# Mutating a two-helix minibinder against a Microthrix DUF3703 protein

The starting design was a 66-residue minibinder that laid two helices against a DUF3703 domain-containing protein from Microthrix.

Target sequence: MSGRVPAPLAERLDANLGDARLVASNGDVDRAWMLLEEAHVLSQPWAWPHVRVHLAMLALGWRLRDCTEVVGQALRVLVAGPGSLTGRYPEGNTGRAAEPATRTMPVPDHLRELLELRRG

Starting design: MSLKERLEANEIILRAGFALFDKLLDKLGSSGDPESRRIASRRKEEMGEMKQYYRDAFEDARRRAR

Modelled complex:
């Protein structure tokens, strides 16, 4: 996958990253992770957005003192850019450290329309 | 920079990063903390899977770039 991030998808990524930070600051950790997981699914085709989401996950893990996420996300930050460049990535993967980094997962229905924009 | 050159550079960066992370996990796993040892062990296993995954991914990408 190459080219620029479609504007609606870029706006959703920015919104999810900002909202995740906000709801985490208010104590809603579960929603923060959900927003970042959505961002990860959308971001994988592009190197910088993909790295950016993993940096946000690393930051959240650090804030929560979650060593599993911190170490797992550090490794994912390392591979995200090169991974996107290859064009091969596990579609639907949430990006969480508890999930295998290479596992393809079902794409949530509410994200499918946005993901179709990457084709156009 | 050409696609071939970008692939070559990123594969070198990735290999160097894996080597560095392997050493960090060795250090983490040698700590006295049981949780740190469990995390290091799990991440070493995952890193092995990632190394194979990305080896295949770069090989496929190089084939497409030829």
């Amino acid at each position: 996958m190459s080219g620029r991030v479609p504007a609606p998808l870029a706006e959703r990524l920015d919104a999810n990253l900002g909202d995740a930070r906000l709801v985490a600051s208010n104590g809603d950790v579960d929603r923060a992770w959900m927003l970042l997981e959505e961002a990860h699914v959308l971001s994988q085709p592009w190197a910088w957005p993909h790295v950016r989401v993993h940096l946000a996950m690393l930051a959240l893990g650090w804030r929560l003192r979650d060593c599993t996420e911190v170490v797992g996300q550090a490794l994912r930050v390392l591979v995200a850019g090169p991974g996107s460049l290859t064009g091969r990535y596990p579609e639907g993967n949430t990006g969480r450290a508890a999930e295998p980094a290479t596992r393809t997962m079902p794409v949530p229905d509410h994200l499918r329309e946005l993901l179709e924009l990457r084709r156009g | 920079m050409s696609l071939k050159e970008r692939l070559e550079a990123n594969e070198i960066i990735l290999r160097a990063g894996f080597a560095l992370f392997d050493k960090l996990l060795d250090k983490l796993g040698s700590s006295g903390d049981p949780e740190s040892r469990r995390i290091a062990s799990r991440r070493k296993e995952e890193m092995g899977e990632m190394k194979q995954y990305y080896r295949d991914a770069f090989e496929d990408a190089r084939r497409r770039a030829r």

Binder helix 1 followed a hydrophobic strip from target L85 through P82 and V79 to V71. Helix 2 ran back alongside it, reaching the loops around target R88 and A101 and forming salt bridges with target R76 and R88.

All structures and binding outcomes here came from computation, and none was measured. Each step mutated the current lead, meaning the best design so far, and was compared with it.

## Step 1: F21L

In the presence of F21L, predicted binding appeared diminished. F21 had rested against target V71, A74 and L75, whereas leucine reached L75 and L78. The smaller side chain apparently could not replace the ring's coverage, despite new contacts elsewhere.

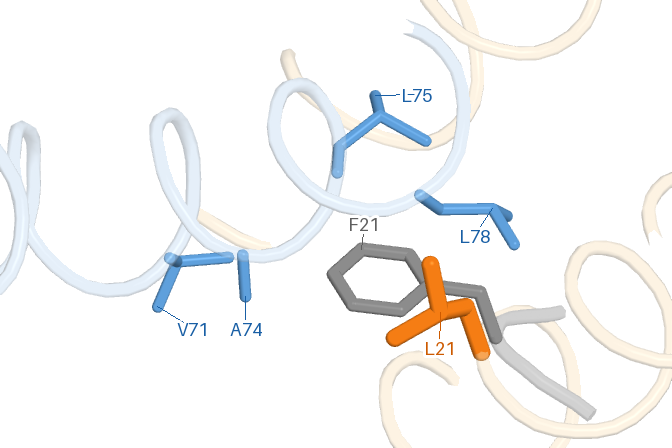
F21L, with the old side chain gray, the new one orange, and target V71, A74, L75 and L78 blue. Here and below, any dashes link polar atoms that lie close in one sampled model; the discussion ignores those that don't recur across predictions.

## Step 2: F21A

F21A probably impaired binding, according to the model. Alanine gave up target V71 and A74 and only grazed L75 and L78. Together with F21L, this suggested that the patch needed a large hydrophobic side chain.

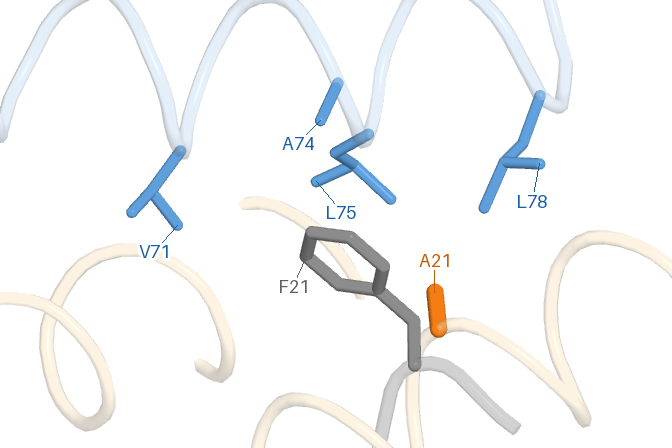
F21A beside target V71, A74, L75 and L78.

## Step 3: L25R/E35W/I39W

The computed outcome of L25R/E35W/I39W was a greatly destabilized complex. W39 kept isoleucine's contact with target V71 but lost C67, and neither R25 nor W35 engaged the target. Binder R43 also left target V71 and G72. Added bulk or charge may have disturbed this end of the interface.

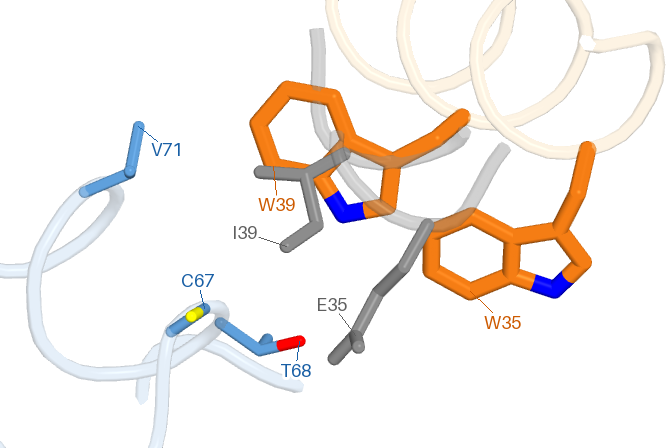
I39W and E35W with target C67, T68 and V71.

## Step 4: L14F/D56H/A57P

L14F/D56H/A57P was predicted to leave the binder holding the target far less tightly. F14 added target P82, G83 and T86 to leucine's V79 contact, but H56 made no lasting contact and P57 largely lost alanine's packing against target T86 and R88. Proline lacks a backbone hydrogen-bond donor and may have distorted helix 2.

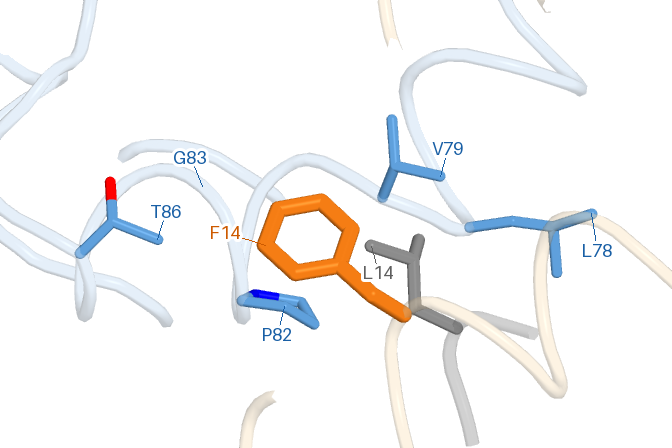
L14F among target L78, V79, P82, G83 and T86.

## Step 5: G17N/Y54N/F58Y

Mutant G17N/Y54N/F58Y showed enhanced binding in the model and became the current lead. Where glycine had only brushed target L78, N17 packed against it and hydrogen-bonded to its backbone. Y58 kept the ring's contacts with target P82 and T86 and added a hydrogen bond to the P82 backbone. N54 surrendered most of tyrosine's packing against target V79 and G83. The new interactions may have outweighed that loss, although no single mutation could be credited.

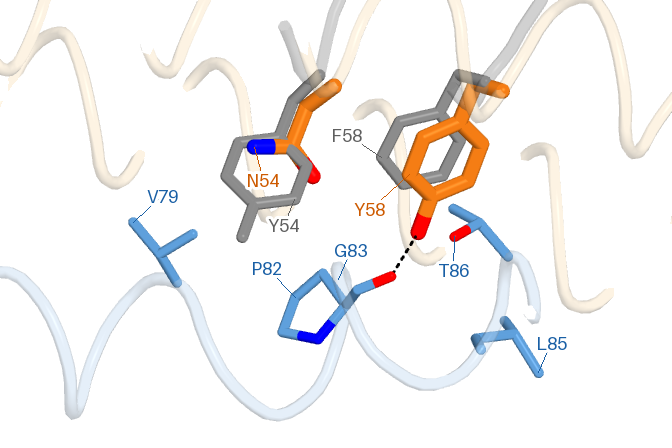
F58Y and Y54N with target V79, P82, G83, L85 and T86.

## Step 6: R43N

With R43N, predicted binding appeared enhanced, and the mutation joined the current lead. Arginine had packed against target V71 and G72 and hydrogen-bonded to the A97 backbone, but it also held a positive charge near target R76. Neutral asparagine made only glancing contacts, so relief of repulsion was a plausible explanation. Binder E46 gained target P100, binder M50 traded target V79 for R76, and binder F18 lost target L75.

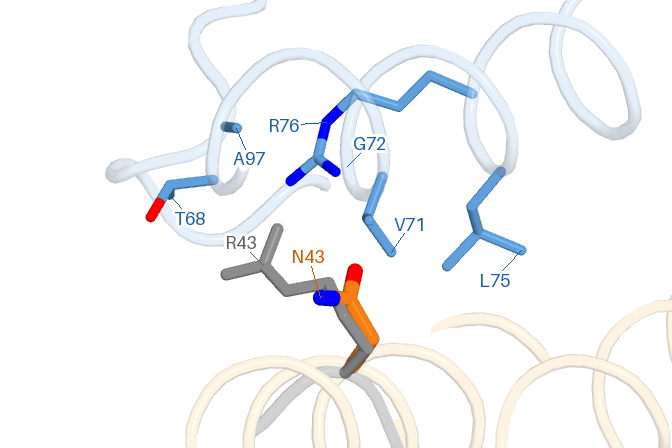
R43N with target T68, V71, G72, L75, R76 and A97.

## Step 7: L7V/E46Y/Y53E

L7V/E46Y/Y53E was predicted to impair binding severely, and the binder could not be placed reliably. In the current lead, L7 touched target L85, E46 formed a salt bridge with target R76, and Y53 lay against target R88, Y89, P90 and T102. Removing both the charge at 46 and the ring at 53 may have unseated helix 2.

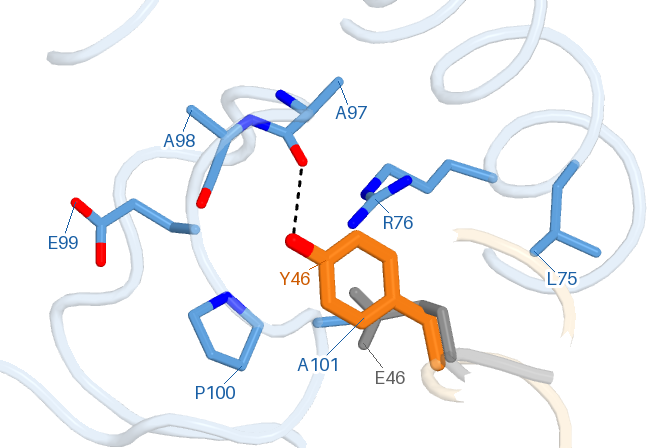
E46Y with target L75, R76 and A97 through A101.

## Step 8: R6P/F18W/F21I

The modelled outcome of R6P/F18W/F21I was a much less stable complex. P6 lost arginine's contact with target L85, W18 stayed on target V79, and I21 kept target L75 and L78 but missed V71 and A74. The loss at 21 echoed the earlier substitutions there, and proline may also have weakened helix 1.

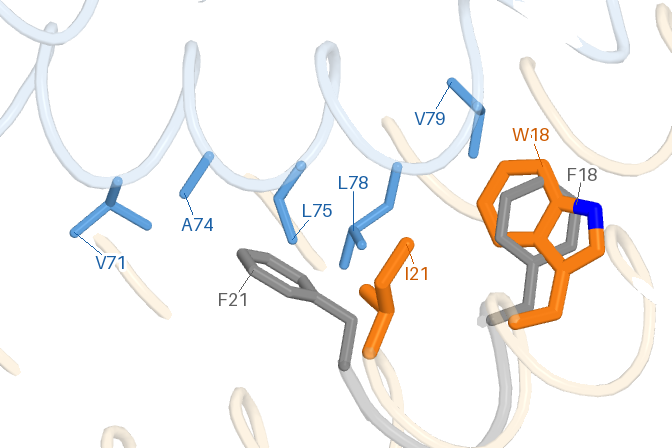
F21I and F18W with target V71, A74, L75, L78 and V79.

## Step 9: Y58N

Y58N probably left the binder attached less tightly, as computed. Tyrosine's packing and backbone hydrogen bond at target P82 disappeared, and asparagine scarcely reached T86. Binder A61 also lost target T86. A short polar side chain seemed unable to span the gap that the ring had filled.

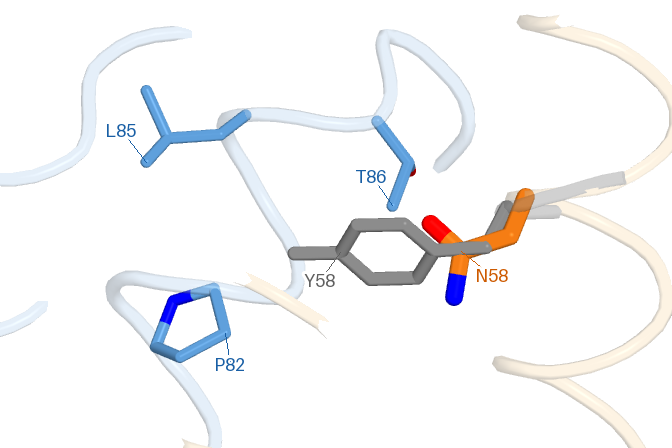
Y58N beside target P82, L85 and T86.

## Step 10: F18Y/A57V/Y58F

Mutant F18Y/A57V/Y58F had sharply diminished predicted binding. Y18 still met target V79 and V57 still met target T86 and R88, but F58 lost both packing and hydrogen bonding at target P82. A hydroxyl near the hydrophobic strip or a branched valine in helix 2 could also have contributed.

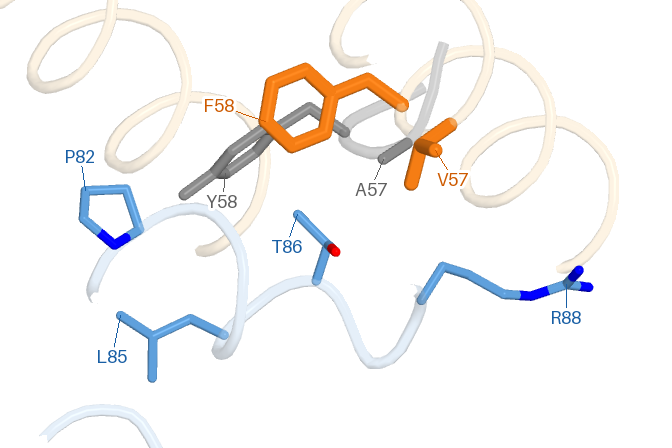
Y58F and A57V with target P82, L85, T86 and R88.

## Step 11: D33S/R37E/R42K

In the presence of D33S/R37E/R42K, modelled binding appeared unaffected, and the current lead was kept. Binder positions 33 and 37 had no stable target contact before or after. At 42, lysine kept the positive charge and moved a backbone hydrogen bond from target A98 to A97, apparently an even exchange.

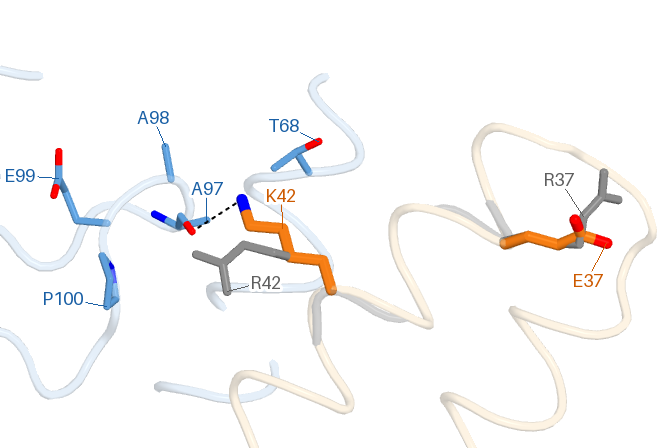
R42K and R37E with target T68 and A97 through P100.

## Step 12: L24F/D56Q/Y58F

L24F/D56Q/Y58F made no appreciable difference to predicted binding and was not carried forward. F24 came within grazing distance of target V71, and Q56 packed against target R88, which aspartate had only skimmed. F58 lost the hydrogen bond but this time stayed on both target P82 and T86. The ring may therefore have mattered more than the hydroxyl, unless the other mutations compensated.

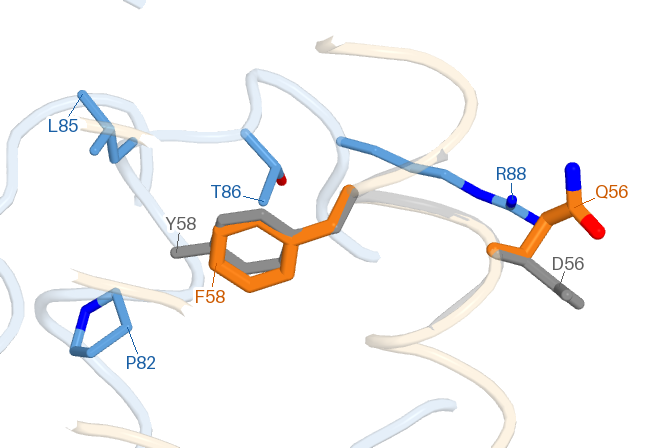
Y58F and D56Q with target P82, L85, T86 and R88.

## Step 13: I39E/E46W/A57V

The predicted outcome of I39E/E46W/A57V was a strongly destabilized complex, with no dependable binding geometry. E39 put a charge where isoleucine had covered target C67, T68 and V71, W46 could not form the salt bridge with target R76, and V57 added bulk where alanine had met target T86 and R88. Any of these could have hurt.

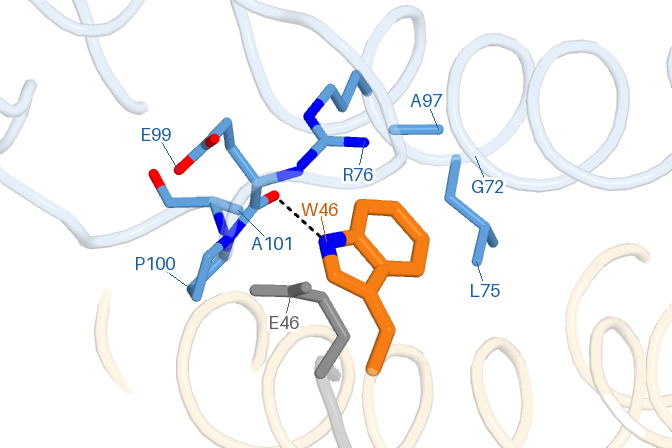
E46W with target G72, L75, R76, A97, E99, P100 and A101.

## Step 14: I39F/E49L/D56V

I39F/E49L/D56V was expected to leave the binder holding on far more weakly. Its placement was too uncertain for contacts to explain the result. E49 and D56 had only skimmed target T102 and R88, respectively, so crowding by F39 near target C67, T68 and V71 was one possibility.

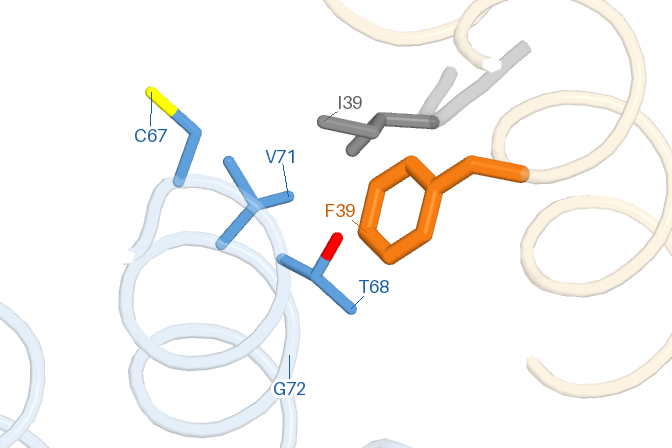
I39F beside target C67, T68, V71 and G72.

## Step 15: M50Q/D56N/A61L

Mutant M50Q/D56N/A61L showed greatly diminished binding in the model. Q50 kept methionine's contacts with target L75 and A101 but lost R76, and N56 sat clear of the target. L61 remained on target T86, while binder L7 and N10 came away from the target's P82–L85 patch. A polar amide against target L75, or extra bulk at 61, may have loosened the fit.

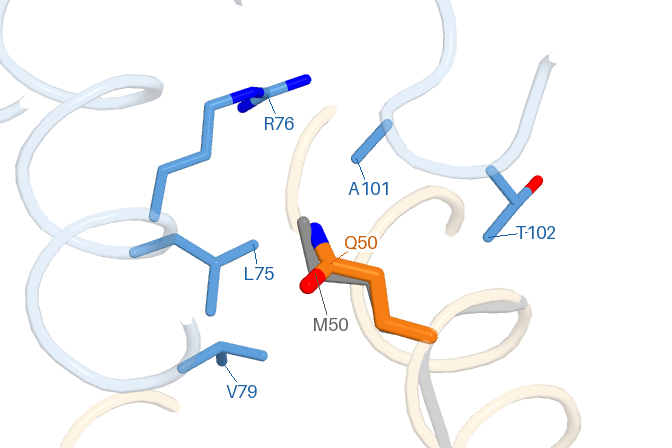
M50Q with target L75, R76, V79, A101 and T102.

## Step 16: E49L

With E49L alone, predicted binding appeared unaffected, and the mutation was not kept. Glutamate and leucine both lay at the margin, just brushing target T102. This suggested that the loss in step 14 owed more to I39F or D56V.

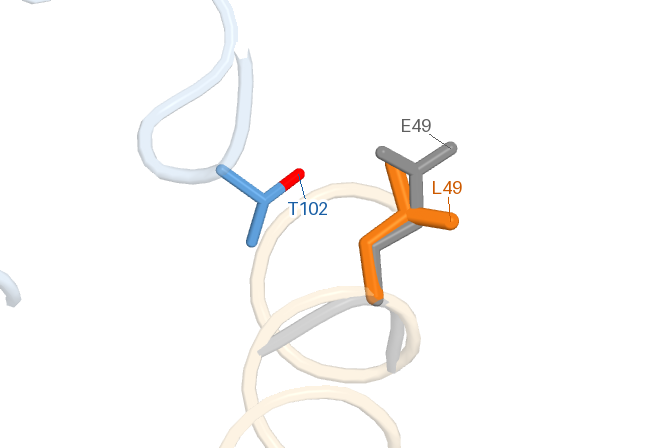
E49L beside target T102.

## Step 17: R6L/N43D/E46L

R6L/N43D/E46L badly impaired computed binding, and no reliable arrangement of the complex emerged. R6 had rested on target L85, and E46 had paired with target R76 and hydrogen-bonded to the A101 backbone. Leucine's side chain could make neither polar interaction, and introducing D43 near target R76 did not rescue the combination.

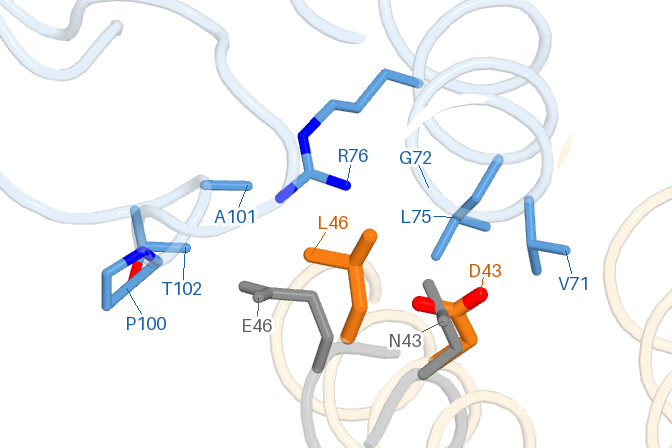
E46L and N43D, overlaid on the earlier design's pose, with target V71, G72, L75, R76, P100, A101 and T102.

## Step 18: F21N/M47Y/E49A

The modelled outcome of F21N/M47Y/E49A was a far less stable complex. N21 touched target L75 and hydrogen-bonded to its backbone but abandoned V71, A74 and L78. Y47 lost methionine's contact with target L75, and A49 stayed peripheral. The new hydrogen bond seemed a poor trade for the lost hydrophobic packing.

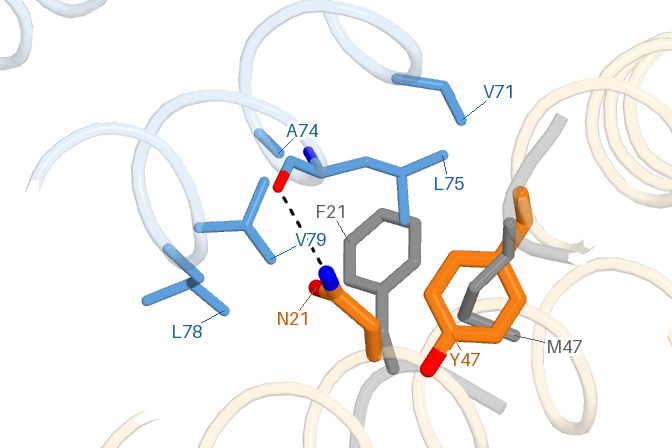
F21N and M47Y with target V71, A74, L75, L78 and V79.

## Final design: G17N/R43N/Y54N/F58Y

The best design combined the mutations from steps 5 and 6. It was predicted to bind far better than the starting design, with a confidently modelled interface.

Final sequence: MSLKERLEANEIILRANFALFDKLLDKLGSSGDPESRRIASRNKEEMGEMKQYNRDAYEDARRRAR

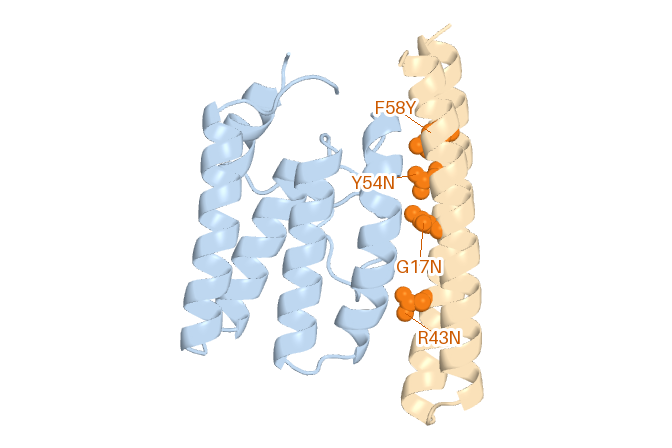
The whole final complex, with the target pale blue, the binder pale orange and the mutated side chains as orange spheres.

## What this target wants from a binder

The predictions favored hydrophobic cover along the target's V71–L85 strip. Binder F21 did better than leucine or alanine, with L14, F18, I39, M47 and M50 packing along the same strip. They also favored an aromatic ring at binder position 58 against target P82 and T86. N17 and Y58 added hydrogen bonds to the target backbone, though their gain came jointly with Y54N.

Near target R76, the preferred binder pairing was acidic E46 with neutral N43 in place of arginine. Binder Y53 covered the target's R88 loop, with small A57 and A61 beside target T86. Binder positions 33, 37 and 49 tolerated the substitutions in steps 11 and 16.

The predictions argued most directly against shrinking binder residues 21 or 58 and against arginine at 43. Replacing E46 or I39, or putting proline in either helix, always accompanied large predicted losses, but these changes were only tried alongside other mutations.